The binder covered a helical surface of a DUF3572 domain-containing protein from Jannaschia. A strip of valine, leucine and alanine ran across it, bordered by acidic residues and arginines. The binder was an 88-residue miniprotein that faced this surface with its first two helices.

Target sequence: MKQDDAEVIALNALAWIAGADLLDTFQSSTGVDRDTIRQAAQDPELLGAVLDFVMMDDDWVQGVCRAQSLRHETFLAARAALPGGQSPHWT

Starting binder: QNNLAEFVEEFLEDLRELIEELRRSPGRSVTKLEKTIGLTYVAAILAKEIEDEEVRERVKREFSRMKEEFKELLEMIREEREARRRRQ

Each mutant was built on the best design so far, called the reference, and compared with it. All structures and shifts in binding described here were predicted, not measured.

Binding after N3S was predicted to be about the same. The binder's Asn3, in a loop at the start of the chain, had only grazed target Arg34, and serine made no lasting contact. There was apparently little to lose, and the starting design remained the reference.

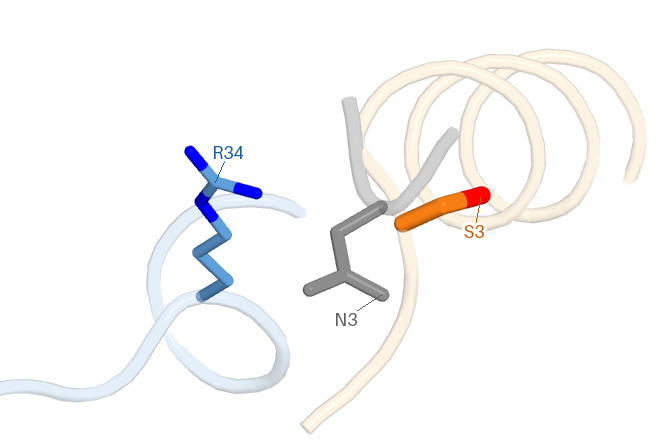
N3S near target Arg34, with the old side chain gray, the new one orange and the target blue, as in the other close-ups. Each close-up shows one of several predicted models, with close polar atoms joined by dashes; the discussion ignores those that don't recur across predictions.

In the modelled complex, N2M + T31I + V42I enhanced affinity and became the reference. Binder Met2 gained a backbone hydrogen bond to target Arg34. On helix 2, Ile31 kept threonine's contact with target Asp4 and also reached Val8, while Ile42 lay against target Leu14 and Ala15 as valine had. Binder Lys35 and Leu39 picked up target Ala41, although Lys35 lost its salt bridge to target Asp4. Extra hydrocarbon along the nonpolar strip plausibly helped, but no single change could be credited.

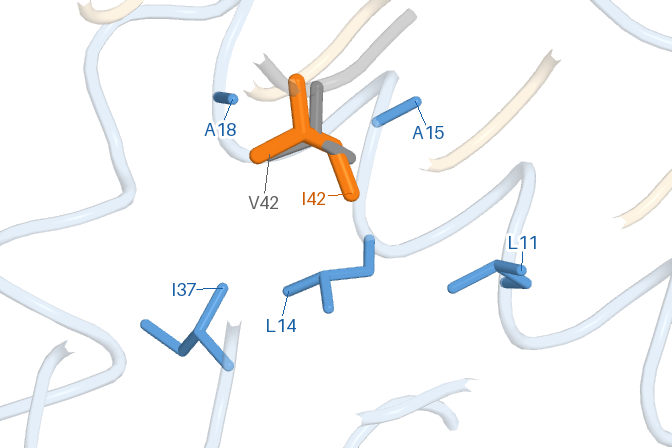
V42I among target Leu11, Leu14, Ala15, Ala18 and Ile37.

The predicted effect of D14Q on affinity was strongly detrimental. Asp14, on binder helix 1, had formed a salt bridge with target Arg38; with glutamine, the binder could not be placed reliably on the target. Losing the negative charge probably contributed, though that alone need not explain so large a drop.

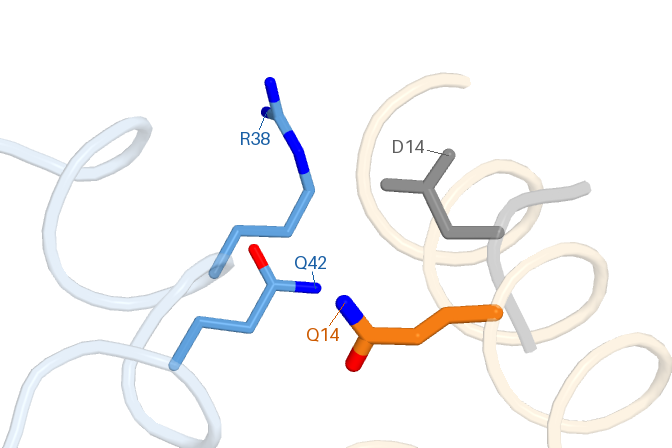
D14Q beside target Arg38 and Gln42.

For K35R, predicted binding moved sharply downward. Lys35, on binder helix 2, had lain against target Glu7, Leu11 and Ala41 and formed a salt bridge with Glu7. The mutant gave no trustworthy binding mode. Since arginine kept the charge, shape was the likelier problem: its broad guanidinium group may not have fitted where the slimmer lysine did.

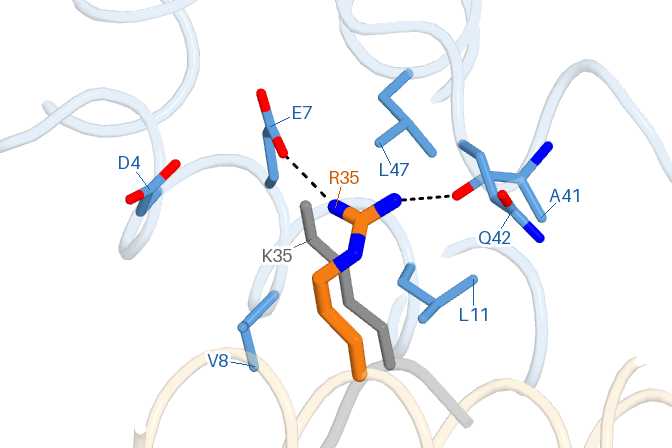
K35R with target Asp4, Glu7, Val8, Leu11, Ala41, Gln42 and Leu47.

Against the reference, I45N was predicted to make a better binder, and it was carried forward. Ile45, on binder helix 2, had rested on target Ala18 and Gly19. Asparagine kept those contacts and added a hydrogen bond to the backbone of target Ala15. Small target residues leave the main chain accessible, which probably suited a short amide. Binder Lys35 also regained its salt bridge with target Asp4 while leaving Ala41.

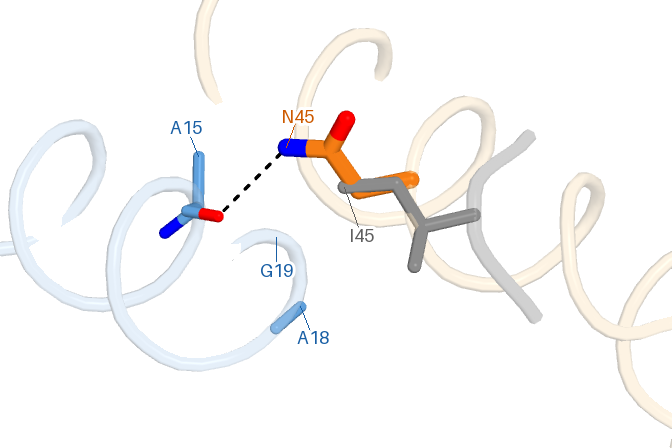
I45N against target Ala15, Ala18 and Gly19.

Placed in the new reference, E34L shifted predicted binding very unfavorably. Glu34, on binder helix 2, had leaned on target Val8. Leucine might seem a natural partner for valine, yet the mutant had no dependable modelled position on the target. The lone contact did not explain this; the site may have needed a polar or acidic group.

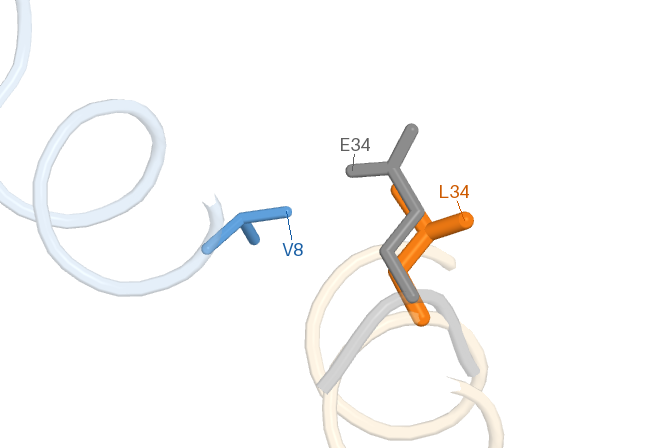
E34L near target Val8, with the mutant overlaid on the earlier design's pose.

Binding after I31M + I42A + E49Y was predicted to be far weaker, and the arrangement of the complex became uncertain. Binder Ile31 had covered target Asp4 and Val8, Ile42 had covered target Leu14 and Ala15, and Glu49 had sat near the like-charged target Asp21. Alanine at 42 may have left a hollow over the nonpolar strip, but the three changes to helix 2 could not be separated.

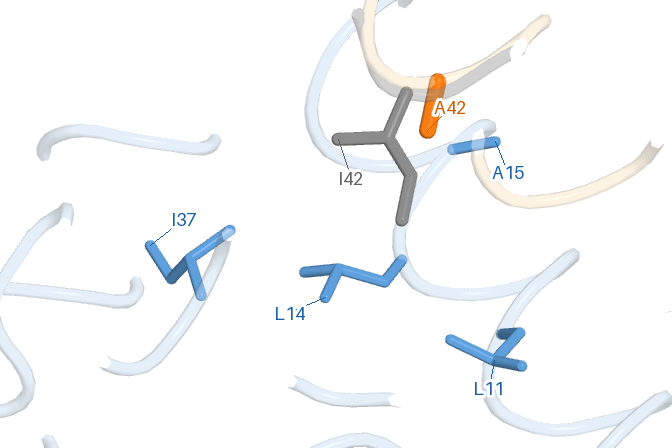
I42A with target Leu11, Leu14, Ala15 and Ile37, the mutant superimposed on the earlier design's pose.

E10D was roughly neutral for computed affinity and was not kept. On binder helix 1, Glu10 had formed a salt bridge with target Arg38, whereas the shorter aspartate showed a backbone hydrogen bond to that residue. The new bond may have compensated, or this salt bridge may have mattered little with binder Asp14 also at hand.

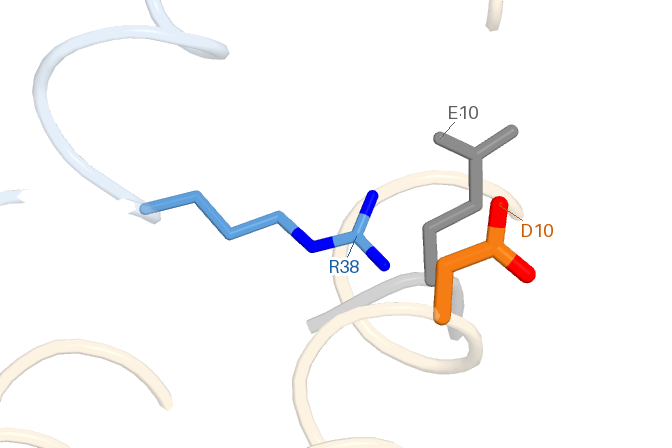
E10D next to target Arg38.

No appreciable effect on affinity was expected from F7L, so the reference stood. Leucine, on binder helix 1, lay against target Arg34 and Arg38 just as phenylalanine had, suggesting that an aromatic ring was unnecessary there. The backbone hydrogen bond from binder Met2 to target Arg34 disappeared at no evident cost.

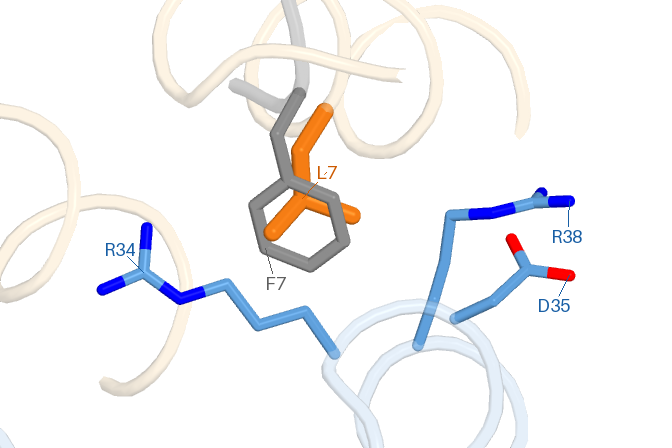
F7L with target Arg34, Asp35 and Arg38.

With F7V + L74G, predicted binding moved upward, and this mutant became the reference. Binder Val7 touched target Arg34 and Asp35, where phenylalanine had touched Arg34 and Arg38. Binder Glu49 gained a salt bridge with target Arg34, and Ile42 reached target Leu11. In exchange, binder Met2, Leu39 and Leu46 lost their contacts with target Arg34, Ala41 and Leu23, respectively. The smaller valine may have let the helices settle differently. Position 74, on binder helix 3, made no sustained target contact before or after, but an indirect contribution could not be excluded.

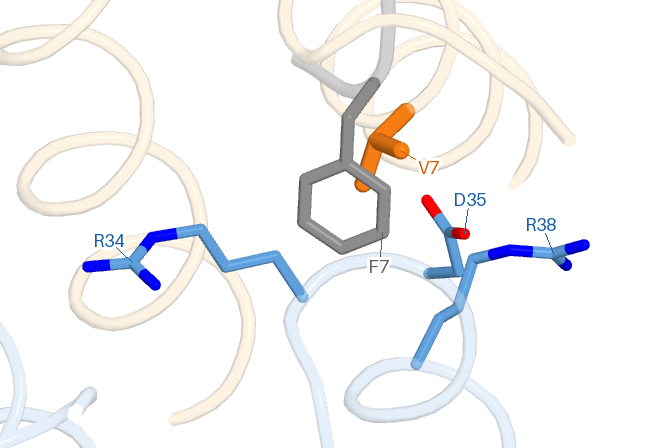
F7V beside target Arg34, Asp35 and Arg38.

Compared with that reference, E10L + E49Q was predicted to give a poorer binder. Binder Leu10 still lay against target Arg38 but could not form a salt bridge. Binder Gln49 lost the bridge to target Arg34 and merely brushed Ala18 and Asp21. Binder Leu39 and Leu46 recovered their contacts with target Ala41 and Leu23, evidently to little avail. Removing acidic partners from both arginines was a likely cause, though the share of each was unknown.

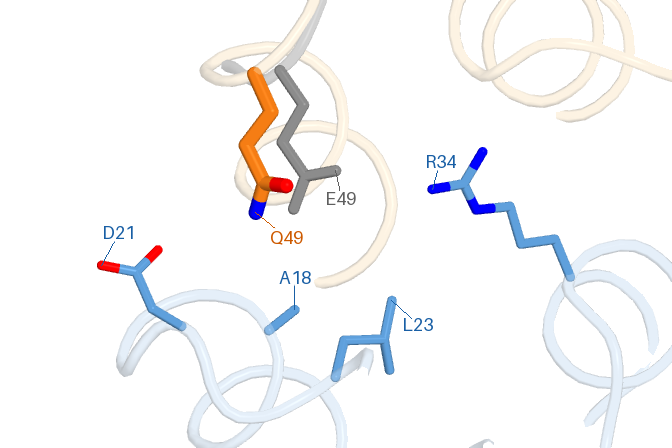
E49Q with target Ala18, Asp21, Leu23 and Arg34.

Introducing V7W + Y41S shifted predicted binding unfavorably. Binder Trp7 lay on target Arg34 and Arg38 in place of valine's Arg34 and Asp35. On helix 2, Tyr41 had only skimmed target Asn12 and Ala15, and serine skimmed Ala15 alone. The bridge from binder Glu49 to target Arg34 vanished, as did the contact of binder Ile42 with target Leu11. The bulky indole may have undone the fit seen with valine, although the serine could also have contributed.

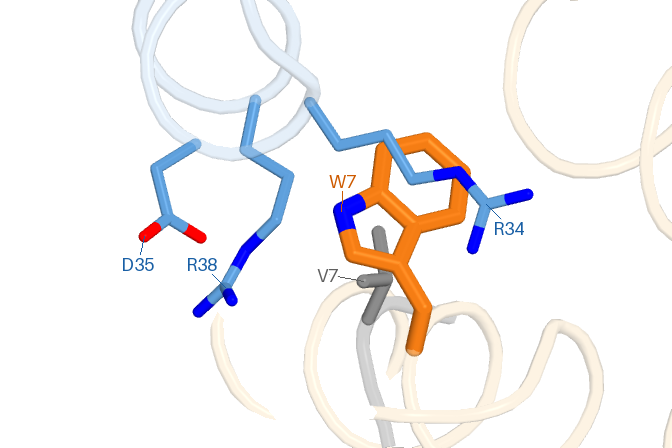
V7W with target Arg34, Asp35 and Arg38.

Binding after F11Y was predicted to be weaker. Both rings, on binder helix 1, rested against target Arg38, so the contacts did not account for the loss. The added hydroxyl may have been crowded, or partly buried without a hydrogen-bonding partner.

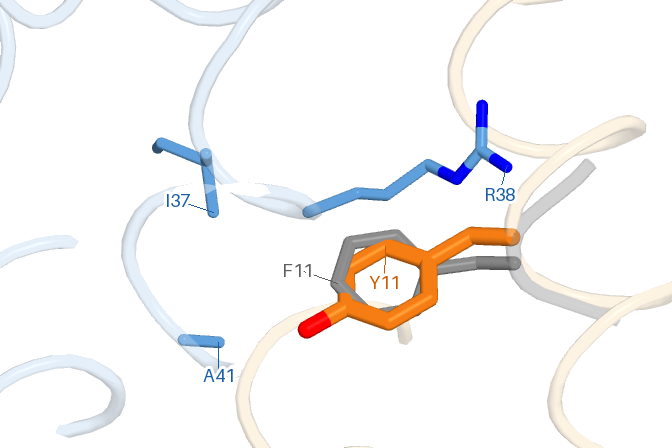
F11Y among target Ile37, Arg38 and Ala41.

In the modelled complex, G38A + A43I + E69T reduced affinity. Gly38, on binder helix 2, had barely reached target Leu11, Asn12 and Ala15, whereas alanine pressed on Leu11. Binder positions 43 and 69 had no persistent target contact in either form. Binder Leu39 lost target Leu11, and Val7 lost target Arg34. The new methyl group may have held the helices apart, but the other changes could have acted through the binder's fold.

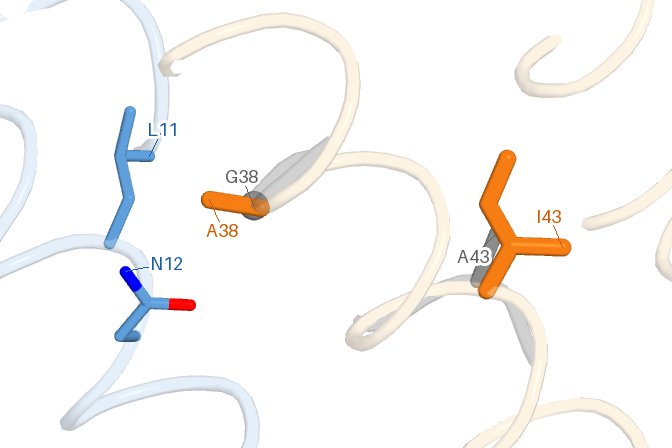
G38A + A43I near target Leu11 and Asn12.

The expected effect of V7W + L39V on affinity was severely detrimental. Binder Trp7 now touched target Arg34 and Ile37 and hydrogen-bonded to the Arg34 backbone, while binder Val39 still met target Leu11, as leucine had. Once again, binder Glu49 lost target Arg34 and Ile42 lost target Leu11. This repeat cast suspicion on tryptophan, and the steeper fall hinted that shortening Leu39 was costly too, though neither change was tested alone.

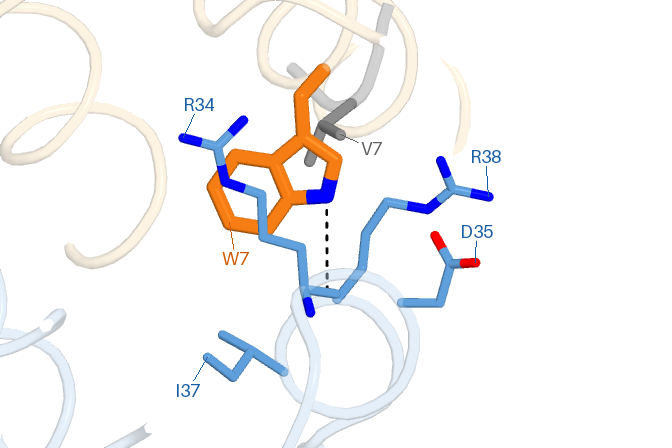
V7W with target Arg34, Asp35, Ile37 and Arg38.

For D14G + E34D + I42V, predicted binding went downward. Binder Gly14 scarcely touched target Arg38, and both Asp14's salt bridge and that of binder Glu10 were gone. Binder Asp34 stayed against target Val8, while binder Val42 kept target Leu14 and Ala15 but no longer reached Leu11. Lost charge pairing and thinner packing could both have mattered. Because the drop was milder than with D14Q, on an earlier reference, loss of the acid seemed only part of that mutant's problem.

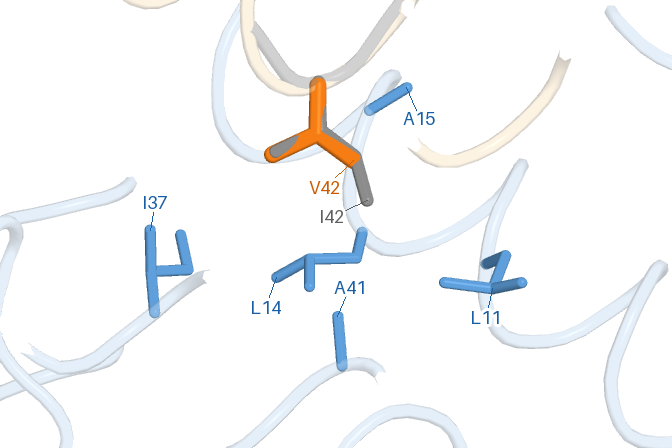
I42V among target Leu11, Leu14, Ala15, Ile37 and Ala41.

The best design was the reference established by F7V + L74G, carrying N2M + F7V + T31I + V42I + I45N + L74G in all. It was predicted to bind far better than the start, with a confidently modelled interface.

Final binder: QMNLAEVVEEFLEDLRELIEELRRSPGRSVIKLEKTIGLTYIAANLAKEIEDEEVRERVKREFSRMKEEFKELGEMIREEREARRRRQ

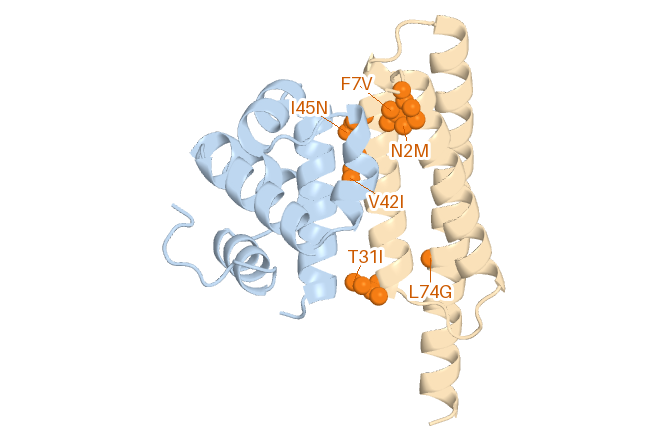
The final complex, with the target pale blue, the binder pale orange and side chains that differ from the start as orange spheres.

Overall, the predictions favored a binder that covered the target's nonpolar strip and matched the charges at its edges. On binder helix 2, that meant Ile31 over target Asp4 and Val8, Leu39 on target Leu11, and Ile42 across target Leu11, Leu14 and Ala15, perhaps with Gly38 leaving room for a close approach. The clearest single-change evidence on this helix favored lysine at 35 for target Asp4 and Glu7, glutamate over leucine at 34, and asparagine at 45 for the backbone of target Ala15.

The target's arginines were best served by acids and modest hydrophobic groups. Target Arg38 was met by binder Asp14, Phe11 and either acid at 10, and target Arg34 by binder Leu4, Glu49 and a small Val7. The predictions argued against glutamine at binder position 14, arginine at 35, leucine at 34 and tyrosine at 11. On evidence from combined changes only, they also discouraged tryptophan at 7, shorter side chains at 39 or 42, and removing the acids at 10 and 49 together.